# Designing a minibinder against the proteic killer suppression protein

The target is the proteic killer suppression protein from Actinomycetes.

Target sequence: MHVEYDSNDLERLCTDEKEMKRERSDLVKKLPLRIKALEEAQSVSHLKEHDPLGHWHQLTGDWEGHWAGSVSKNHRIIIRPEGVARDALGEAVFVTVVEAGYDYH

Starting binder sequence: DKETIKAFNALIAELIEKSKHLNPKYKELMRKYVKKFTRALEEGGDLKEVYEEFKKEAEELDKENN

Here is the predicted structure of the unmutated complex.
């Protein structure tokens, strides 16, 4: 898929391994795997089969319109599928990364 | 309109491939129209009009690269 980032800082964190190691060393094992899955998958609906260890799932409530994947035991990457209806998020081929280490508590 | 949404995303998929090999302007074009189309979806705008504008600009960009 085409992957965009909500900020330049977020893009550096997700795509620059030196920056990721410096800023969030706790994510260096899994975050690159989630980003690779986003780039390789044909659409959002393919993420679960393509990257089963990512535990990709649709969010609800305050995060309606978003999907999440695992980047550590307690942290998530959150994406916004774009160009699709809210009831068809899995059909998206263009996603924006909005968080890359979100803590659920 | 399901058919228009499907056509829009098919064009996005086509431009993703072109953006890997051709011109960074394809990325800018996709960003522009993804924003417009998503807004039209949320606000009940004219999806066909947005798609046709996107298609026209994509065709114009293709001519510049050939």
């Amino acid at each position: 898929m085409h992957v965009e980032y909500d900020s330049n800082d977020l893009e550096r964190l997700c795509t620059d391994e030196k920056e990721m190691k410096r800023e969030r060393s706790d994510l260096v094992k899994k975050l690159p795997l989630r980003i690779k899955a986003l780039e390789e998958a044909q659409s959002v609906s393919h993420l679960k089969e393509h990257d089963p260890l990512g535990h990709w799932h649709q969010l609800t409530g305050d995060w309606e319109g978003h999907w999440a994947g695992s980047v550590s035991k307690n942290h998530r990457i959150i994406i916004r599928p774009e160009g699709v209806a809210r009831d068809a998020l899995g059909e998206a081929v263009f996603v924006t990364v909005v968080e890359a280490g979100y803590d659920y508590h | 309109d399901k058919e228009t949404i499907k056509a829009f995303n098919a064009l996005i998929a086509e431009l993703i491939e072109k953006s890997k090999h051709l011109n960074p302007k394809y990325k800018e074009l996709m960003r522009k129209y993804v924003k417009k189309f998503t807004r039209a979806l949320e606000e009940g705008g004219d999806l066909k009009e947005v798609y046709e504008e996107f298609k026209k600009e994509a065709e114009e960009l293709d001519k510049e690269n050939n």

Every structure and outcome here comes from computation, not measurement.

## 1. Met30→Glu/Val34→Tyr

Problem: Substitutions are made in the template, the best binder so far, initially the starting design. In its second helix, Met30 rests against target His2, and Val34 against target Glu82 and Phe94. True or false: Met30→Glu/Val34→Tyr is predicted to bind less tightly.

Solution: True, much less tightly, so the template stays. No reliable complex emerges. Adding charge at one nonpolar contact and bulk at another may spoil the fit.

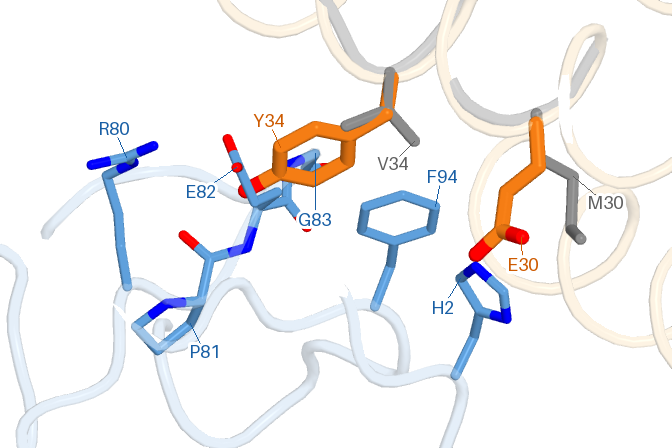
Met30→Glu/Val34→Tyr laid onto the template's pose, with old side chains gray, new ones orange, and target residues, including His2, Glu82 and Phe94, blue. Dashes in these pictures mark polar contacts in a single prediction; some don't hold up in repeat predictions, and the text doesn't count them.

## 2. Arg31→Ile

Problem: Arg31, in the binder's second helix, lies against target Glu4 and forms a salt bridge with it. Is predicted binding lower or higher after Arg31→Ile?

Solution: Higher, and Ile31 joins the template. It gives up the salt bridge but still touches target Glu4 and now reaches Phe94. Covering that aromatic ring with hydrocarbon may be worth more than a charge pair that competes with water.

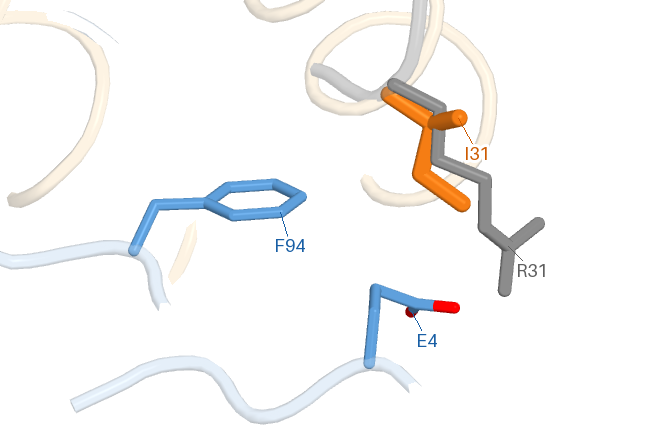
Arg31→Ile beside target Glu4 and Phe94.

## 3. Asn9→His/Leu41→Tyr

Problem: Asn9, in the binder's first helix, hydrogen-bonds to the backbone of target Gly83. Leu41, in the second, leans on the same target loop at Gly83 and Val84. How does Asn9→His/Leu41→Tyr alter recognition of the target?

Solution: Predicted recognition worsens sharply, and neither substitution is kept. The binder can no longer be placed with confidence. The rings may crowd the loop, and histidine may not reproduce asparagine's hydrogen-bond geometry.

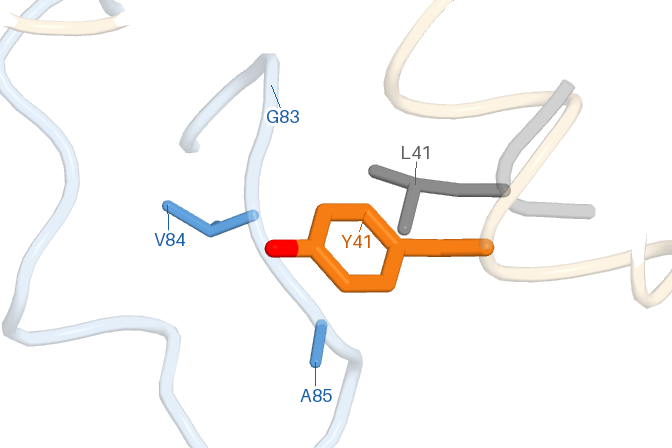
Leu41→Tyr near target Gly83, Val84 and Ala85.

## 4. Ile16→Leu/Val34→Trp

Problem: Ile16, in the binder's first helix, touches target His2, while binder Val34 meets target Glu82 and Phe94. Could you say whether Ile16→Leu/Val34→Trp is likely to hurt the interaction?

Solution: Yes, it is predicted to hurt badly, and the template stands. The modelled arrangement is uncertain. Tryptophan may be too large for valine's place, though the change at binder position 16 could also contribute.

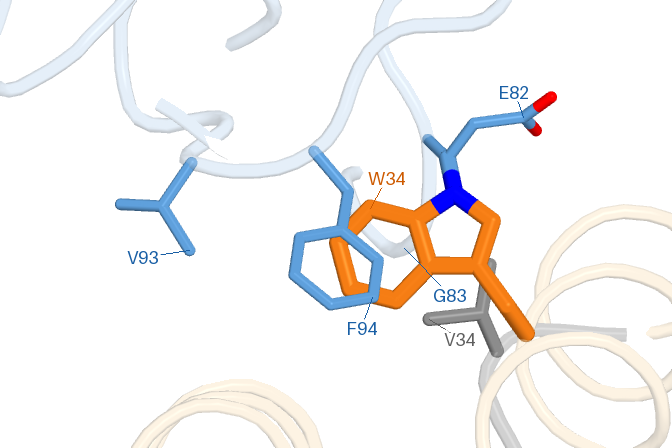
Val34→Trp with target Glu82, Gly83, Val93 and Phe94.

## 5. Ile5→Leu

Problem: Ile5, early in the binder's first helix, only grazes target Gly83 and Val84. Judge the Ile5→Leu variant: does predicted binding drop?

Solution: Yes, steeply, so Ile5 stays. No dependable binding mode remains. Leucine merely moves a branch of the side chain, and the faint original contacts do not explain so large a loss.

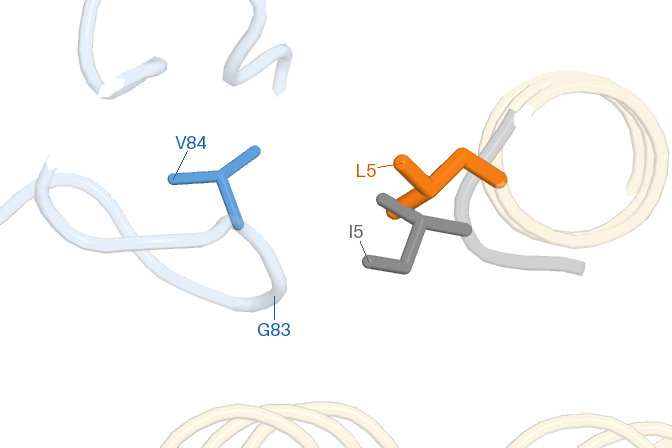
Ile5→Leu beside target Gly83 and Val84.

## 6. Ile31→Lys/Val34→Phe

Problem: Binder Ile31 contacts target Glu4 and Phe94, and binder Val34, a helical turn away, contacts target Glu82 and Phe94. True or false: Ile31→Lys/Val34→Phe is expected to bind less tightly than the template.

Solution: True, by a wide margin, and the pair is discarded. The binder finds no convincing position. Another aromatic residue at 34 accompanies a large loss, suggesting limited room there, although this variant alone cannot clear lysine.

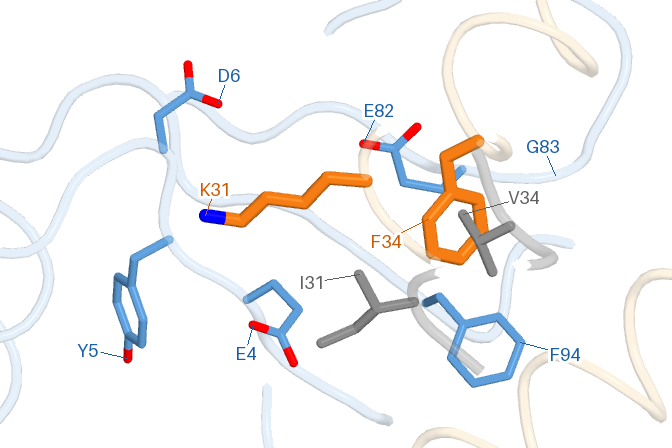
Ile31→Lys/Val34→Phe near target Glu4, Glu82 and Phe94.

## 7. Asn9→Tyr/Val34→Phe

Problem: Binder Asn9 bonds to the backbone of target Gly83, and binder Val34 sits against target Glu82 and Phe94. Is computed binding lower or higher after Asn9→Tyr/Val34→Phe?

Solution: Far lower, leaving the template unchanged. The complex is too uncertain for contacts to be read. Plausibly, large rings on both helices keep the binder from approaching the target's loop backbone.

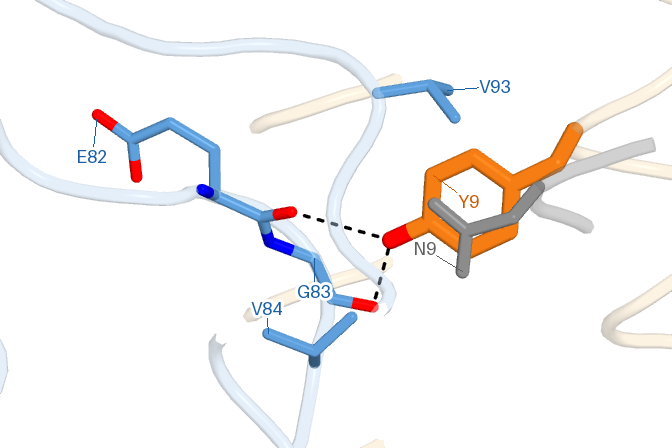
Asn9→Tyr with target Glu82, Gly83, Val84 and Val93.

## 8. Ile12→Leu/Leu22→Ile

Problem: In the binder's first helix, Ile12 nestles against target Val93 and Phe94, while Leu22 makes no lasting target contact. How does Ile12→Leu/Leu22→Ile alter recognition?

Solution: Predicted recognition is essentially unchanged, and the template is retained. Leu12 meets the same target residues, and Ile22 remains outside the interface. This hydrophobic patch appears to accept either branched side chain at binder position 12.

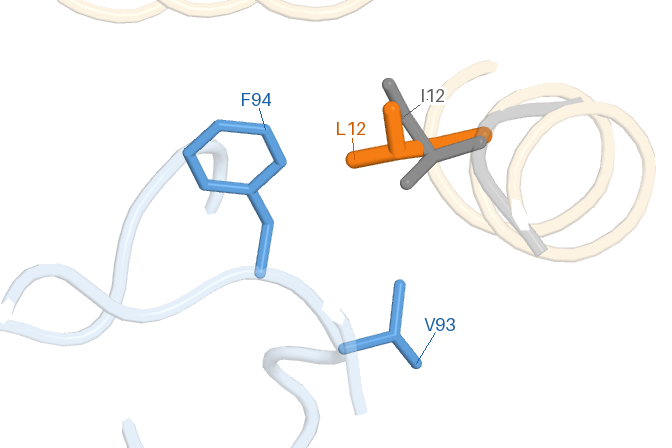
Ile12→Leu against target Val93 and Phe94.

## 9. Thr38→Lys

Problem: Thr38, in the binder's second helix, also hydrogen-bonds to the backbone of target Gly83. Would you expect Thr38→Lys to hurt the interaction?

Solution: Yes, the predicted damage is severe, so Thr38 remains. The variant has no well-defined docking position. Threonine holds a hydroxyl close to the helix, and long, charged lysine probably cannot make the same short-range bond.

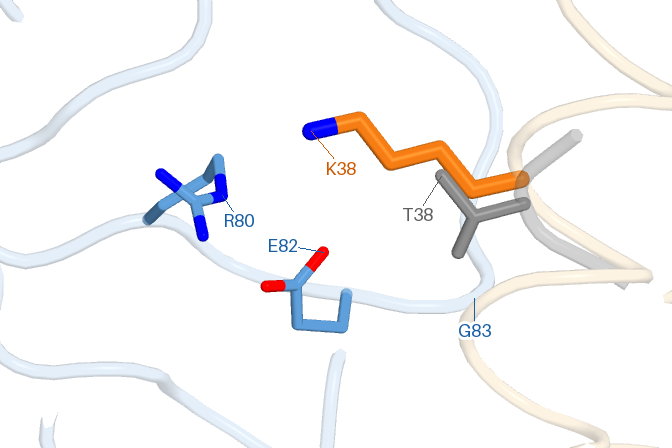
Thr38→Lys near target Arg80, Glu82 and Gly83.

## 10. Asn9→Leu/Ala13→Tyr

Problem: Binder Asn9 bonds to target Gly83, and Ala13, a turn along the same helix, just brushes target Val93. Judge Asn9→Leu/Ala13→Tyr: does modelled binding drop?

Solution: Yes, heavily, and the variant is set aside. Tyr13 settles against target Val93, but Leu9 only skims target Gly83, Val84 and Glu91. The binder shifts, and its Leu41 loses target Gly83. Leucine's side chain cannot hydrogen-bond, so a lost anchor may outweigh the added packing.

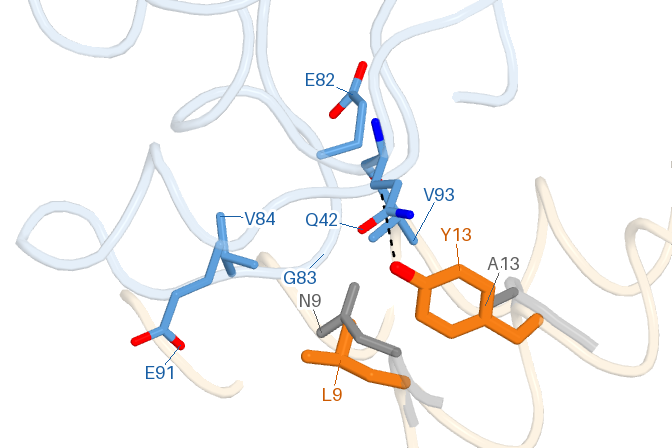
Asn9→Leu/Ala13→Tyr with target Gln42, Gly83, Val84, Glu91 and Val93.

## 11. Asn9→Ile/Met30→Phe

Problem: Binder Asn9 holds the backbone of target Gly83, while binder Met30 touches target His2. True or false: Asn9→Ile/Met30→Phe is predicted to bind less tightly.

Solution: True, far less tightly, and the template stays. Ile9 presses against target Gly83 and Phe94, while Phe30 finds no steady partner. The binder moves: its Lys2 and Lys6 reach target Ala85 and Val84, respectively, and its Glu3 approaches the like-charged target Glu91. Meanwhile, binder Ile12, Lys27 and Ile31 lose target Val93, His2 and Phe94, respectively. The new contacts seem poor compensation for the lost hydrogen bond and packing.

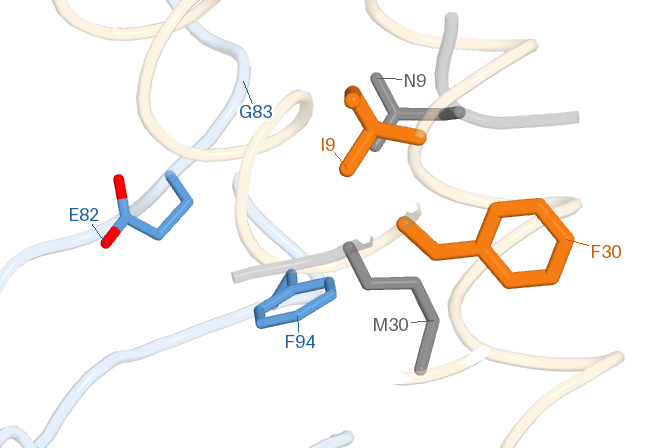
Asn9→Ile/Met30→Phe with target Glu82, Gly83 and Phe94, the old binder laid onto the new pose.

## 12. Ile5→Trp/Ile16→Phe

Problem: Binder Ile5 lightly touches target Gly83 and Val84, and binder Ile16 rests on target His2. Is predicted binding lower or higher after Ile5→Trp/Ile16→Phe?

Solution: Much lower, so both isoleucines stay. Yet Trp5 reaches target Glu91, Phe16 covers target Met1 and His2, and binder Asn9 gains target Val93. These contacts do not explain the loss; touching more of the target does not guarantee a better design.

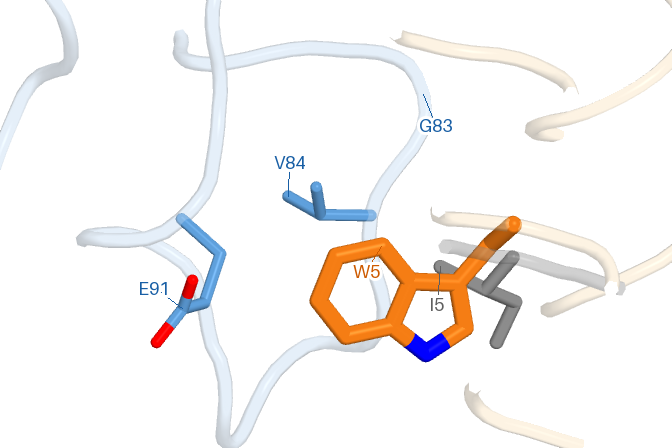
Ile5→Trp near target Gly83, Val84 and Glu91.

## 13. Ile31→Lys/Leu41→Ile

Problem: Binder Ile31 lies against target Glu4 and Phe94, and binder Leu41 against target Gly83 and Val84. How does Ile31→Lys/Leu41→Ile alter recognition?

Solution: Computed recognition is about the same, and the template is kept. Lys31 preserves isoleucine's contacts, perhaps through its hydrocarbon stem, while Ile41 retains only target Val84. Lysine's acceptability here points to Phe34 as the likelier problem in variant 6.

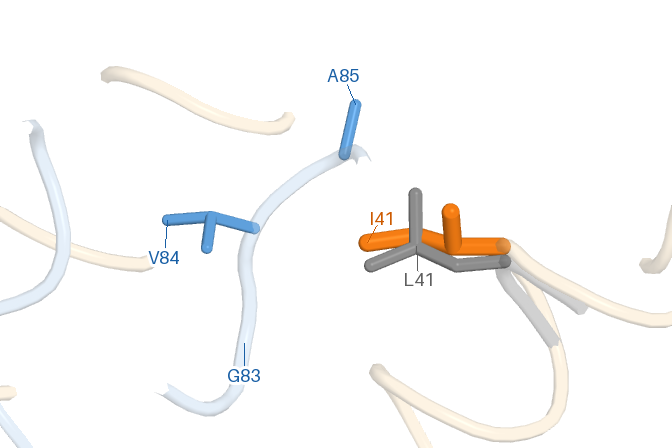
Leu41→Ile beside target Gly83, Val84 and Ala85.

## 14. Ala13→Phe/Leu41→Ile

Problem: Binder Ala13 scarcely reaches target Val93, while binder Leu41 contacts target Gly83 and Val84. Could you say whether Ala13→Phe/Leu41→Ile is likely to hurt the interaction?

Solution: No, it is predicted to help, and both substitutions enter the template. Phe13 lies against target Gln42 and Val93, Ile41 keeps target Val84, and binder Ile16 gains target Met1. The ring plausibly fills space that alanine leaves empty, although neither substitution is tested alone.

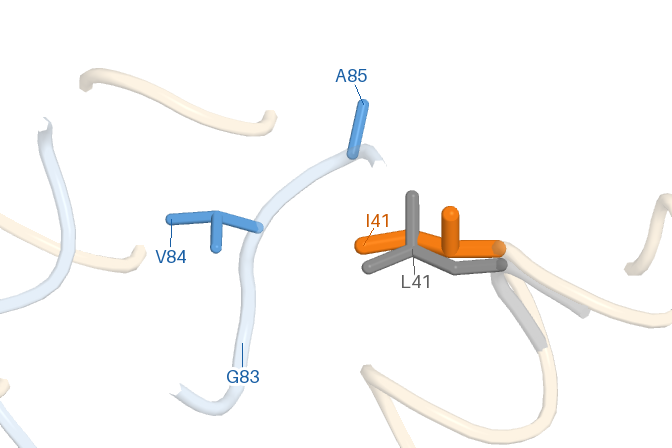
Leu41→Ile with target Gly83, Val84 and Ala85.

## 15. Met30→Val/Val34→Ile

Problem: Binder Met30 meets target His2, and binder Val34 meets target Glu82 and Phe94. Judge Met30→Val/Val34→Ile: does expected binding drop?

Solution: Yes, drastically, and neither change is adopted. No trustworthy complex is predicted, although both residues stay hydrophobic. Valine may lack methionine's reach at 30, or even one extra carbon may crowd position 34.

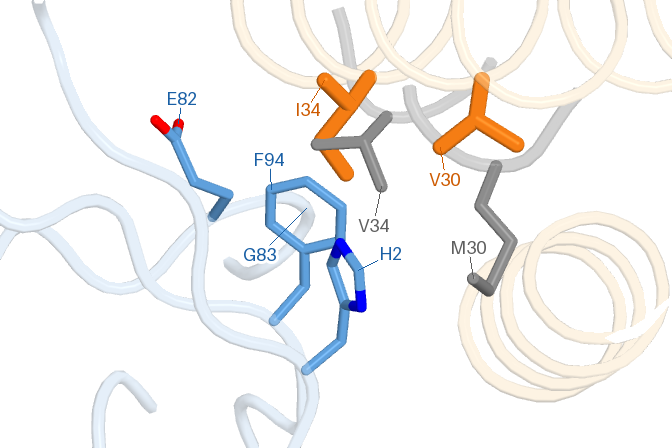
Met30→Val/Val34→Ile near target His2, Glu82, Gly83 and Phe94.

## 16. Ile5→Arg/Lys27→Ile

Problem: Binder Ile5 skims target Gly83 and Val84. Lys27, in the binder's second helix, touches target His2 and, in this template, forms a salt bridge with target Glu4. True or false: Ile5→Arg/Lys27→Ile is predicted to bind less tightly.

Solution: True, and the loss is large, so the template holds. The binder's placement becomes unreliable. Losing the salt bridge may matter, but position 5 is already sensitive on its own, so the cause is unresolved.

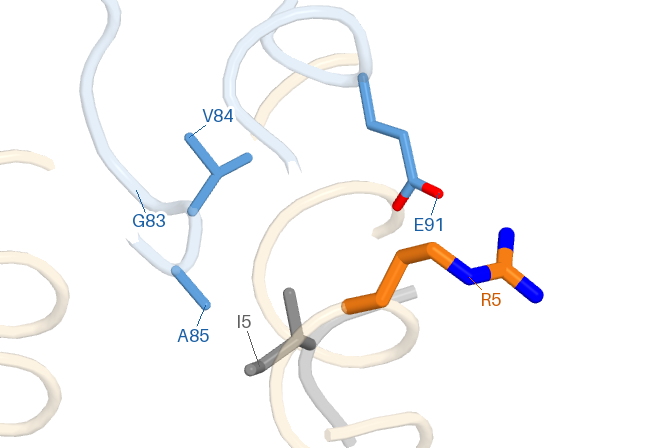
Ile5→Arg laid onto the template's pose, with target Gly83, Val84, Ala85 and Glu91.

## 17. Asp1→Asn/Lys27→Arg

Problem: Asp1, at the binder's tip, has no persistent target contact, while binder Lys27 engages target His2 and Glu4. Is modelled binding lower or higher after Asp1→Asn/Lys27→Arg?

Solution: Higher, and both substitutions are carried forward. Asn1 stays outside the interface, Arg27 keeps the contact with target His2 and the salt bridge to Glu4, and binder Met30 gains target Phe94. Arginine's flat, charged head may suit these partners better, though removing a negative charge at binder position 1 could also help.

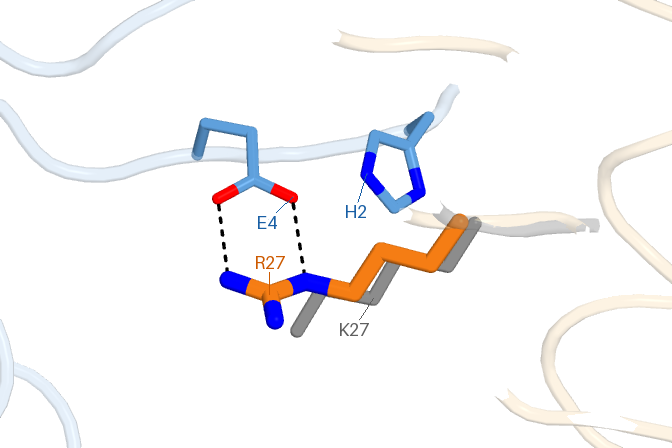
Lys27→Arg beside target His2 and Glu4.

## 18. Phe13→Glu/Glu42→Leu

Problem: Binder Phe13 rests against target Gln42 and Val93, and Glu42, in the binder's second helix, grazes target Arg86. How does Phe13→Glu/Glu42→Leu alter recognition?

Solution: Predicted recognition worsens greatly, and the template remains. No clear bound arrangement survives. A carboxylate probably suits target Val93 poorly, and leucine may also forfeit a weak attraction to target Arg86.

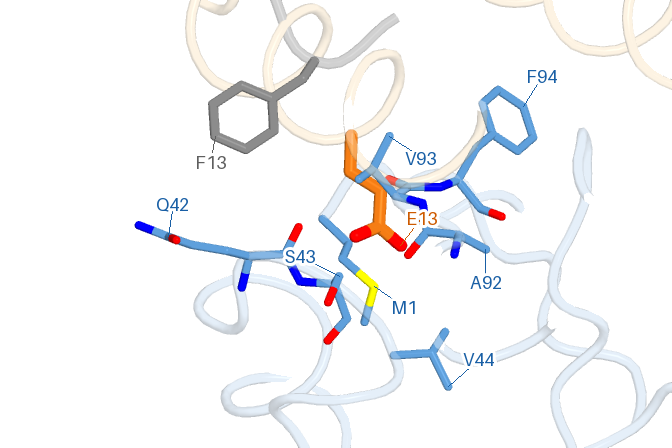
Phe13→Glu laid onto the template's pose, near target Met1, Gln42, Val93 and Phe94.

## 19. Ile16→Thr

Problem: Binder Ile16 sits against target Met1 and His2. Would you expect Ile16→Thr to hurt the interaction?

Solution: Yes, the predicted harm is large, so Ile16 stays. Thr16 keeps only target His2. Binder Asn9 gains target Val93 but loses its hydrogen bond to Gly83, and binder Met30 loses target Phe94. Binder Arg27 leaves target His2, lies against Glu4 and adds a salt bridge to target Glu11. The smaller, polar side chain appears to unsettle contacts across both helices.

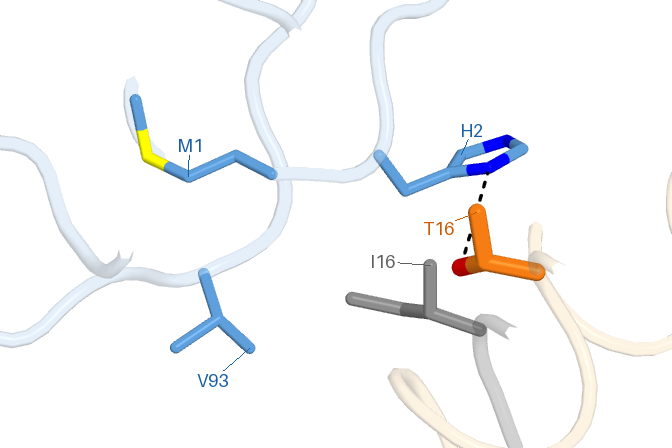
Ile16→Thr with target Met1, His2 and Val93.

## What this target wants from a binder

The best design is variant 17, which carries Asp1→Asn/Ala13→Phe/Lys27→Arg/Arg31→Ile/Leu41→Ile. It is predicted to bind far better than the starting design, with a confidently modelled interface.

Final binder sequence: NKETIKAFNALIFELIEKSKHLNPKYRELMIKYVKKFTRAIEEGGDLKEVYEEFKKEAEELDKENN

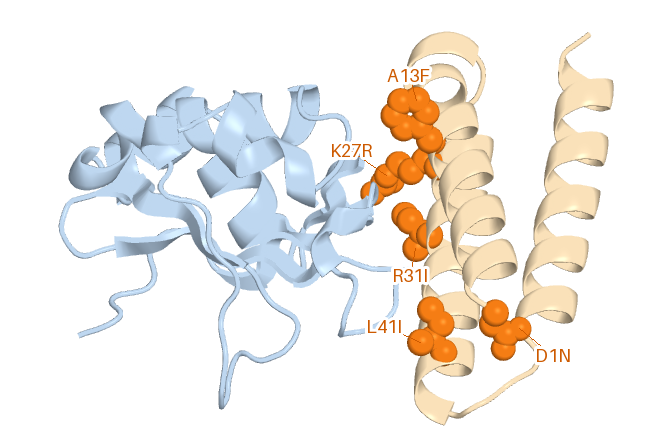
The whole final complex, with the target pale blue, the binder pale orange, and side chains that differ from the start as orange spheres.

The predictions favor short polar side chains, binder Asn9 and Thr38, hydrogen-bonding to the backbone of target Gly83. Binder Phe37 and Ile41 cover the same loop at Gly83 and Val84, respectively.

They also favor closely fitted nonpolar residues around target Val93 and Phe94: isoleucine or leucine at binder position 12, phenylalanine at 13, methionine at 30, valine at 34, and isoleucine at 31, where lysine also seems tolerated. Near the target's amino terminus, they favor binder Ile16 against Met1 and His2, and a positive residue at 27, arginine in the best design, paired with target Glu4.

The predictions argue against enlarging binder Val34, replacing Asn9 or Thr38, putting glutamate at 13 or threonine at 16, and altering Met30 or even the lightly touching Ile5. Only the warnings at positions 5, 16 and 38 rest on single substitutions; the others are inferred from pairs.